The surface that this binder covered was mostly helical and rich in aromatic and aliphatic side chains, with a few polar groups among them. It belonged to the transmembrane protein 256 homolog from Dictyostelium, and the binder was a 70-residue minibinder that laid two helices against it.

Here is the target sequence: MNELWWKIGGISACSAIISGAYGGHGLKKKVTDVARQDIWKTAQQYHLYHSFALFLVPFSTQQNIVGPMFLTGILLFSGSLYNLSLTNRKIGVSPIGGFLFMAGWVILGMTLDKSLFLRN

And here is the starting binder: VKFQIIQLKIIEKTLKSILKEVKELLKRSTNREQTRKLRYLAIIIEIMLFLVQQHIQQLEENDGTFDDAF

Predicted structure:
Amino acid sequence: MNELWWKIGGISACSAIISGAYGGHGLKKKVTDVARQDIWKTAQQYHLYHSFALFLVPFSTQQNIVGPMFLTGILLFSGSLYNLSLTNRKIGVSPIGGFLFMAGWVILGMTLDKSLFLRN
Amino acid sequence: VKFQIIQLKIIEKTLKSILKEVKELLKRSTNREQTRKLRYLAIIIEIMLFLVQQHIQQLEENDGTFDDAF
Repeated sequence: MNELWWKIGGISACSAIISGAYGGHGLKKKVTDVARQDIWKTAQQYHLYHSFALFLVPFSTQQNIVGPMFLTGILLFSGSLYNLSLTNRKIGVSPIGGFLFMAGWVILGMTLDKSLFLRN
Repeated sequence: VKFQIIQLKIIEKTLKSILKEVKELLKRSTNREQTRKLRYLAIIIEIMLFLVQQHIQQLEENDGTFDDAF
């Protein structure tokens, strides 16, 4: 059960690495606008940061809150920015994803499950 | 840019707080398996912290440009 967010984090990290590889070569064949290339880079950086955040979720007492917040944040923030980079069409949901990331980090920092490491 | 820096600073602060707690637990750990898990977590957090700090520095060095990617 607590393995779920570890597995999701691994899948997300793998896809973030693939997206980075694409941004360095394949994207530049389709998108010559440097500003749109930079949007892809931002999306990939936050995708990877929050993939690592998903690896931290199993250490939280609030996994059922922070896990979905980070995953949804990846989809809304990085997903919408990847789309903007490729299609130059704004979906407009990235601020919601950014809020989810910020709230998720604050909650994660407040909810470390010390019982995983301590004895009574 | 300002919004990105704020987000990254929140992440940095959270990572530093978690790292501090992990290091305190490492000082008290007597179990080999527990020590290994805590050390592994500390290494991951330190790597993330380095990446976030480099990203903040990069954004601050580009002062005067607005990167409001949506």

Every structure I describe, and every gain, loss or tie, was estimated by computation rather than measured. A script chose the substitutions, always in the binder, and each mutant was compared with the parent sequence, meaning the best design up to that point.

We began with L41→S/L51→F/F70→G. Binder L41, on the second helix, had rested against target F59 and F117. L51 had only grazed target Y49, and F70, at the tail, had brushed L81, L84, K90 and S94. Predicted affinity fell, and the mutant could not be placed reliably. Losing two hydrophobic side chains may have hurt, but no single substitution could be blamed.

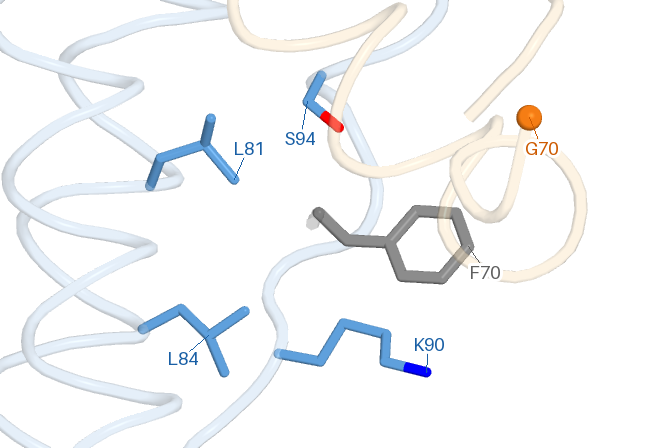
F70→G near target L81, L84, K90 and S94, with the mutant laid onto the parent's pose, the old side chain gray, the new one orange and target residues blue. Throughout, dashed lines are the polar contacts of just the one model drawn; the text follows the consensus of the predictions, so the two can differ.

Next came L41→T/H55→W, changing the same leucine and a histidine that lay against target Q45 and Y49 and hydrogen-bonded to both. This mutant came out far behind in the prediction, again with an uncertain binding mode. Threonine offers less nonpolar surface than leucine, and a bulky tryptophan may have been unable to reproduce the histidine's bonds.

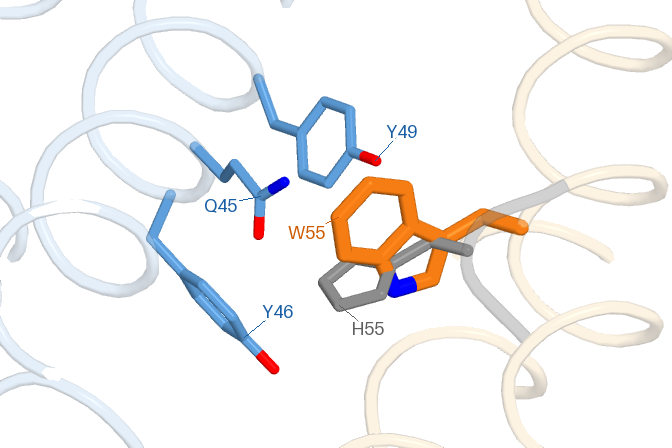
H55→W beside target Q45, Y46 and Y49.

In L15→F/Q34→R, the first-helix leucine had touched target W105, while the second-helix glutamine had met F117 and hydrogen-bonded to its backbone. The mutant underperformed in silico. Both replacements were larger, so crowding was conceivable, but there was no dependable structure to check.

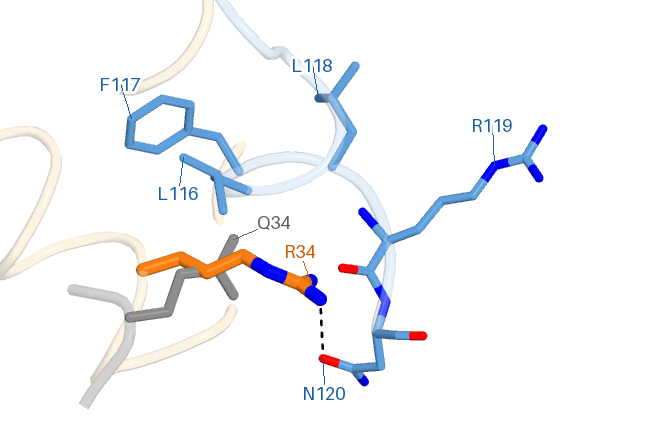
Q34→R beside target L116 through N120.

L8→G/L38→V shortened two leucines, one against target Y46 and Y49, the other against F117. Predicted affinity fell, and the model settled on no trustworthy arrangement. Both substitutions probably left aromatic rings less covered, and glycine also tends to destabilize a helix.

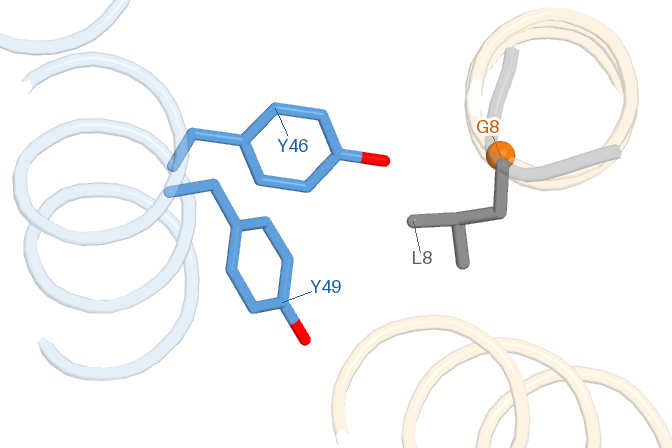
L8→G beside target Y46 and Y49.

L41→M/F70→N returned to the leucine on target F59 and F117 and to the loosely engaged tail phenylalanine. Predicted affinity held about level. M41 reached target L56, F59 and L112, while N70 found no lasting partner. Binder I45 and V52 picked up target L56 and Y49, and binder T14 lost its hydrogen bond to the W105 backbone. Alongside the serine and threonine mutants, this suggested that position 41 preferred a long nonpolar side chain. We kept the starting sequence.

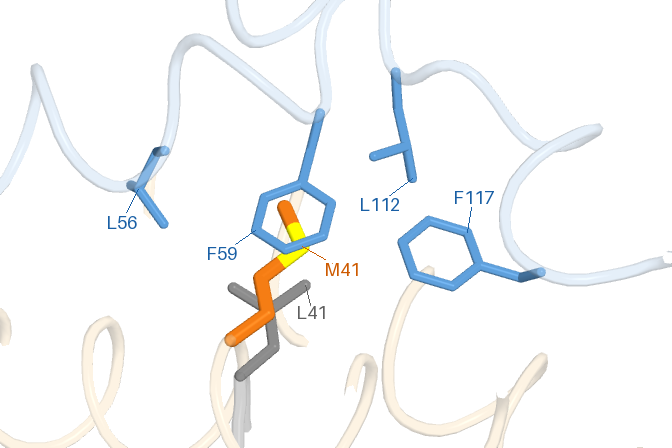
L41→M among target L56, F59, L112 and F117.

Then we had K37→L/D63→P/A69→F. Neither K37 nor D63 had a consistent target contact, and A69, in the tail, had only skimmed target I39, L81 and S94. Predicted affinity rose, and this became the parent sequence. F69 now met target F77, whereas L37 and P63 still had no regular partner. The added aromatic contact was a plausible reason, though removing two charges or stiffening the loop with proline could also have contributed.

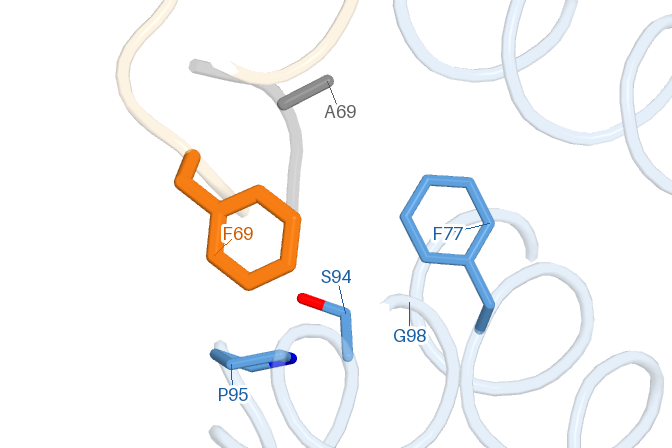
A69→F near target F77, S94, P95 and G98, with the parent laid onto the mutant's pose.

L8→R/L15→Q/F69→I replaced the leucine on target Y46 and Y49, the leucine on W105, and the phenylalanine on F77. It came out behind in the prediction. R8 hydrogen-bonded to target Y46, Q15 bonded to Y49 while still touching W105, and I69 shifted to L81. Despite a few added contacts elsewhere, binder Q4 and Q7 both lost hydrogen bonds to Y46. The new polar bonds may have been poor compensation for burying polar groups against aromatic rings.

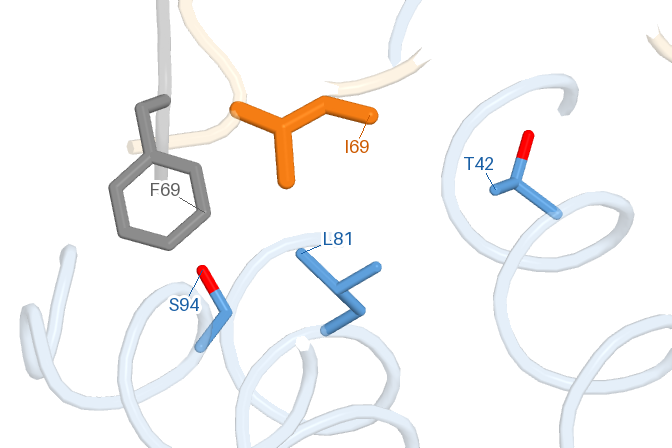
F69→I near target T42, L81 and S94, with the parent laid onto the mutant's pose.

I11→M/T14→A changed two first-helix residues that lay against target W105, with T14 also hydrogen-bonding to its backbone. The mutant outperformed the parent sequence in silico and replaced it. M11 spanned target Y49, H50 and W105, and A14 stayed against W105. Binder F3 gained target P95, and binder S17 bonded to the G109 backbone, although Q7 lost its bond to Y46. Methionine's flexible reach probably suited this aromatic cluster, and trading two beta-branched residues for good helix formers may have helped too.

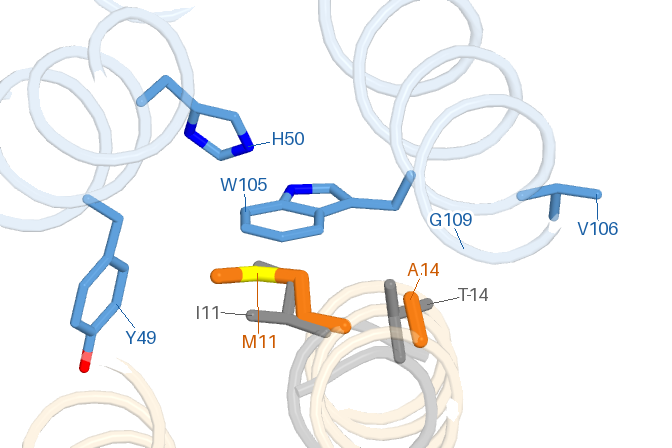
I11→M/T14→A beside target Y49, H50, W105, V106 and G109.

With F3→Y/Q34→Y, the old phenylalanine had covered target P95, G98 and M102, and the glutamine had touched F117 while bonding, in this parent, to the L116 backbone. The prediction showed essentially no change, so the parent stayed. Y3 lacked a persistent contact, but Y34 lay against target F117 and R119, binder Q4 added a hydrogen bond to Y46, and binder L25 reached K114. Losses and gains may have cancelled.

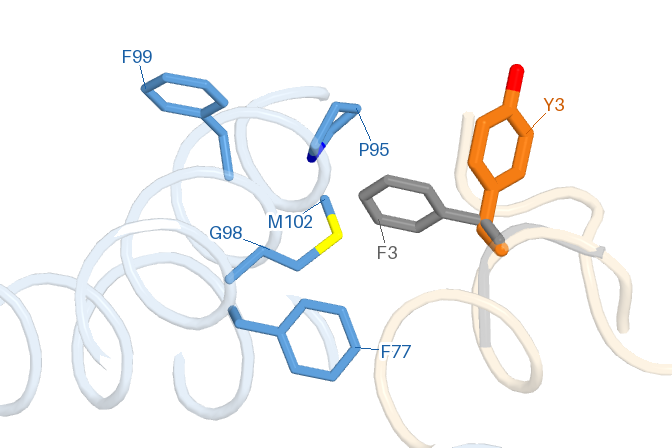
F3→Y near target F77, P95, G98, F99 and M102.

I18→Q/M48→G altered an isoleucine on target L108 and G109 and a methionine on target F52 and W105. Predicted affinity fell sharply. Q18 kept both neighbors and even hydrogen-bonded to the L108 backbone, but G48 no longer engaged the target, and binder F3 lost P95. A gap beside the aromatic rings, a glycine within the second helix and an amide on a greasy patch were all plausible costs.

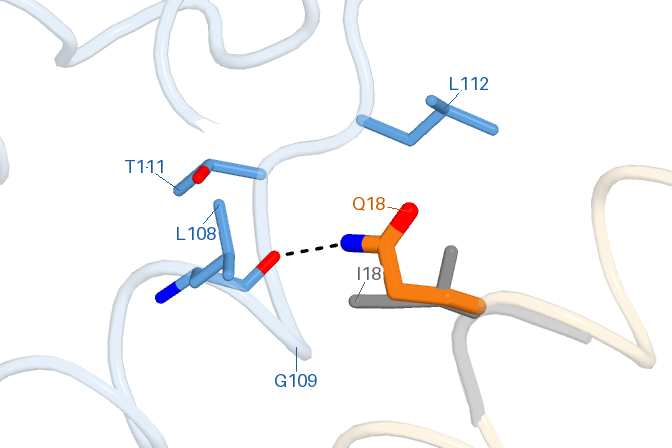
I18→Q beside target L108, G109, T111 and L112.

F3→Y/S17→N/L25→V took in the phenylalanine on target P95, G98 and M102, the serine bonded to the G109 backbone, and a leucine on F117 and L118. This one underperformed in silico. Y3 made only glancing contacts, N17 lost the hydrogen bond, and V25 touched K114 and L118 but missed F117. That ring also lost binder L37, which had come to touch it, though it gained L41. Since tyrosine at position 3 had appeared in a neutral mutant, suspicion leaned toward the other two substitutions.

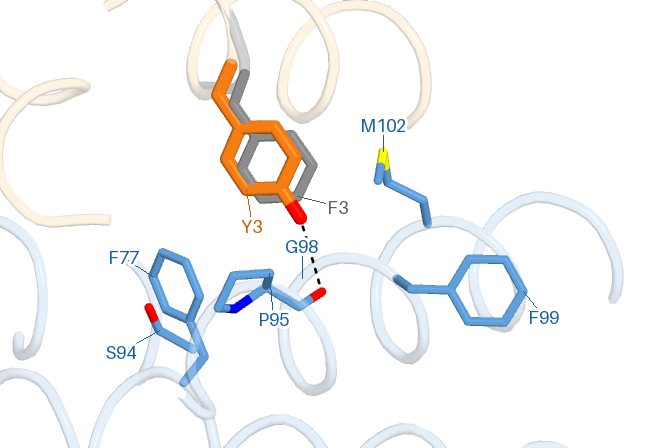
F3→Y near target F77, S94, P95, G98, F99 and M102.

In M48→V/H55→M, the methionine had lain against target F52 and W105, and the histidine against Q45 and Y49, with a hydrogen bond to the tyrosine. The mutant finished far behind in the prediction and had no reliable placement. Valine has less reach, and methionine is a poor hydrogen-bonding partner. Every mutant at either position had now fared very poorly, although neither position had been changed alone.

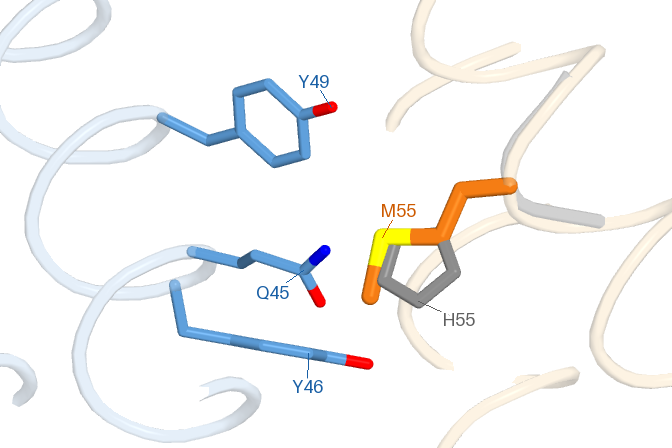
H55→M beside target Q45, Y46 and Y49.

T30→S/Q34→S/F66→L combined two loop residues that lacked stable target contacts with the glutamine at target L116 and F117. It ran about even with the parent sequence in silico and was not kept. S30 remained unengaged, S34 touched target F117 and bonded to its backbone, and L66 met target D38. A small polar residue apparently could stand in for the glutamine.

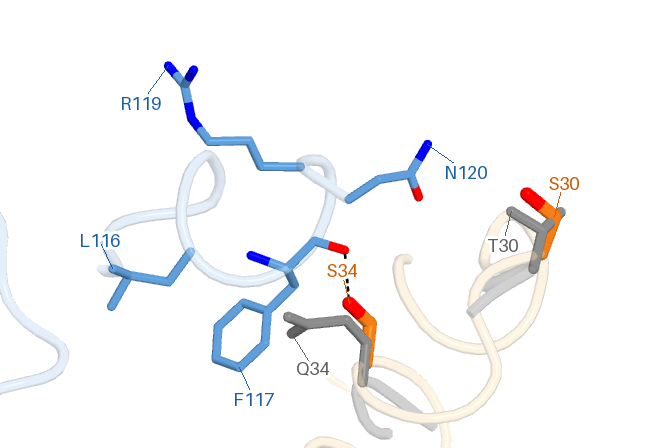
Q34→S/T30→S near target L116, F117, R119 and N120.

Q4→L/E21→D/L25→F followed. Q4 had touched target Y46 and bonded to it through the binder backbone, E21 had touched L112, and L25 had covered F117 and L118. Predicted affinity was about unchanged, and the parent was retained. All those contacts survived, as one would expect for a bond made by the backbone. L4 added target T42, F25 added K114 and binder F69 reached L84, while binder M11 lost H50. More contacts brought no clear benefit here.

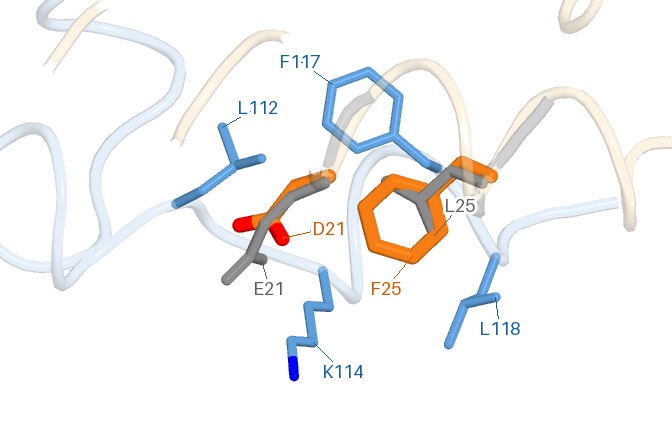
L25→F/E21→D beside target L112, K114, F117 and L118.

Q4→V/F69→L changed that glutamine on target Y46 and the tail phenylalanine, which in this parent rested on L81. The mutant came out behind in the prediction. V4 preserved the Y46 contacts, L69 moved to target I39, and binder F70 took over L81. The contacts did not clearly explain the drop, though valine is a weaker helix former, and both mutants that removed the ring at position 69 had underperformed.

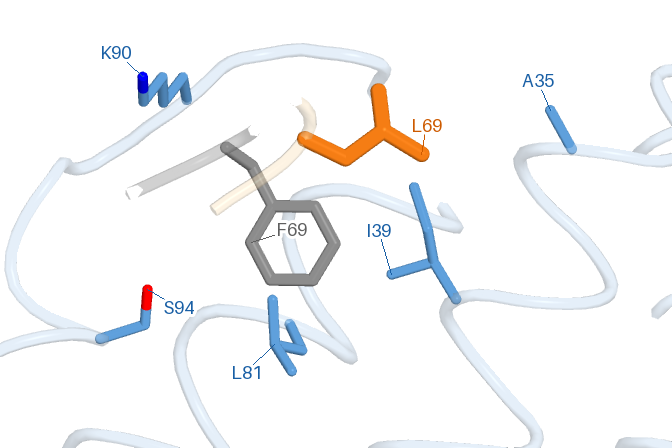
F69→L near target A35, I39, L81, K90 and S94.

S29→V/Q34→K paired a serine between the helices, which had no regular target partner, with the glutamine at target L116 and F117. Predicted affinity rose, and we carried both forward. V29 now lay against target F117, and K34 touched the same ring while hydrogen-bonding to the R119 backbone. Binder L25 also reached K114, but it had done so in unsuccessful mutants too. Fuller enclosure of F117 seemed the likelier reason, with the credit undivided between the substitutions.

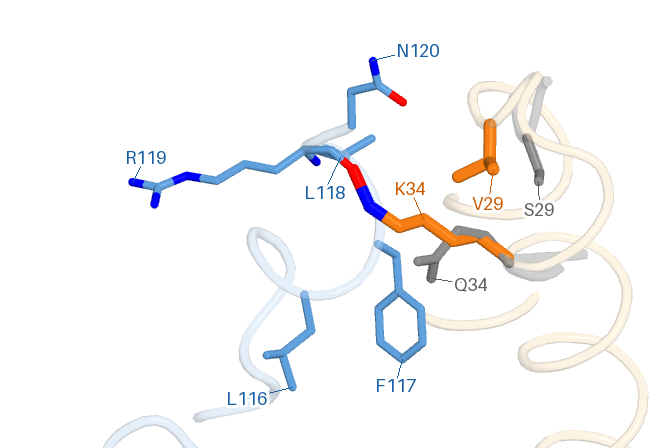
Q34→K/S29→V beside target L116 through N120.

L25→F/K34→R enlarged the leucine on target K114, F117 and L118 and the lysine on F117 and the R119 backbone. It underperformed in silico. Both positions kept their contacts, R34 also pressed against R119, and binder F66 moved from target D38 to L81. The cause was not evident from the contacts. F25 had been part of a neutral mutant, whereas both R34 mutants had fallen behind, so arginine may have been awkward beside the target's own arginine.

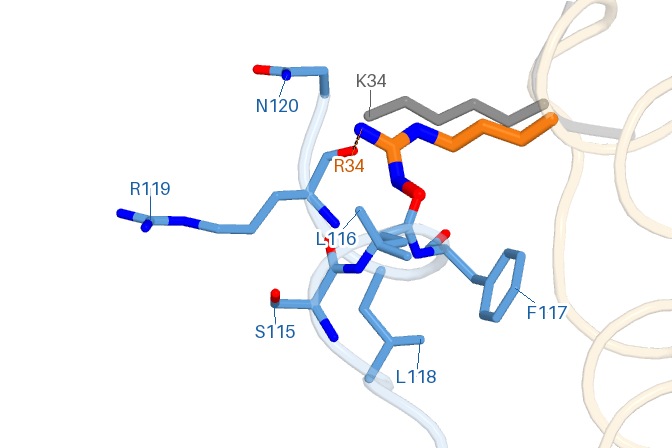
K34→R beside target S115 through N120.

In I6→M/Y40→F, the isoleucine had just brushed target M102, and the tyrosine had no lasting target contact. Predicted affinity stayed about the same, and the parent stood. M6 made fuller contact with M102, and F40 remained unengaged, suggesting that both positions were peripheral.

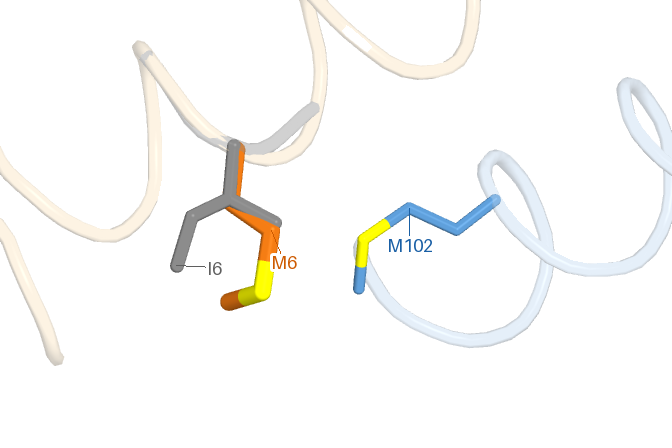
I6→M beside target M102.

The best design therefore carried I11→M/T14→A/S29→V/Q34→K/K37→L/D63→P/A69→F. It came out far ahead of the starting binder in the prediction, with a confidently modelled interface.

Its sequence was: VKFQIIQLKIMEKALKSILKEVKELLKRVTNREKTRLLRYLAIIIEIMLFLVQQHIQQLEENPGTFDDFF

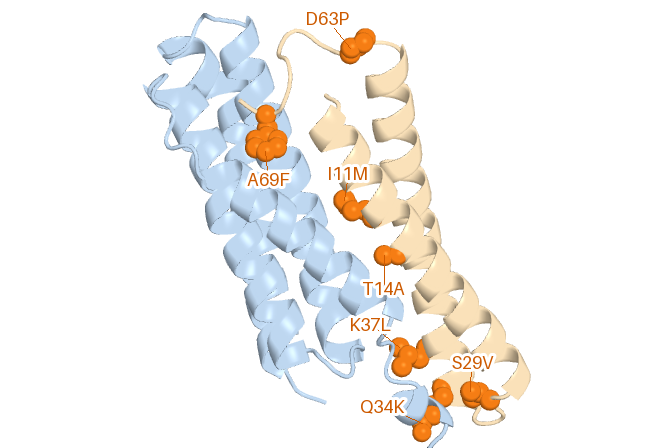
The whole final complex, with the target pale blue, the binder pale orange and the side chains that differ from the start as orange spheres.

So what did this target want? Because substitutions always came in groups, the answer is an inference, but the predictions favored nonpolar cover for its aromatic rings. On the binder's first helix, that meant L8 against target Y46 and Y49, a flexible M11 across Y49, H50 and W105, and a small A14 with L15 against W105. Binder F3 covered the patch from target P95 to M102, and I18 covered L108 and G109. On the second helix, the predictions favored a long hydrophobic residue at 41, M48 against target F52, and H55 hydrogen-bonded to target Y49.

They also favored surrounding target F117 with binder L25, V29, L37 and L38, adding backbone hydrogen bonds from binder S17 to G109 and from K34 to R119, and keeping an aromatic ring at tail position 69. Position 34 accepted several side chains, though mutants with arginine there fell behind. What the predictions argued against was glycine in the contacting helices, shorter side chains at 25, 38, 41 or 48, replacement of H55, and polar residues at 8, 15 or 18, even when those formed new hydrogen bonds.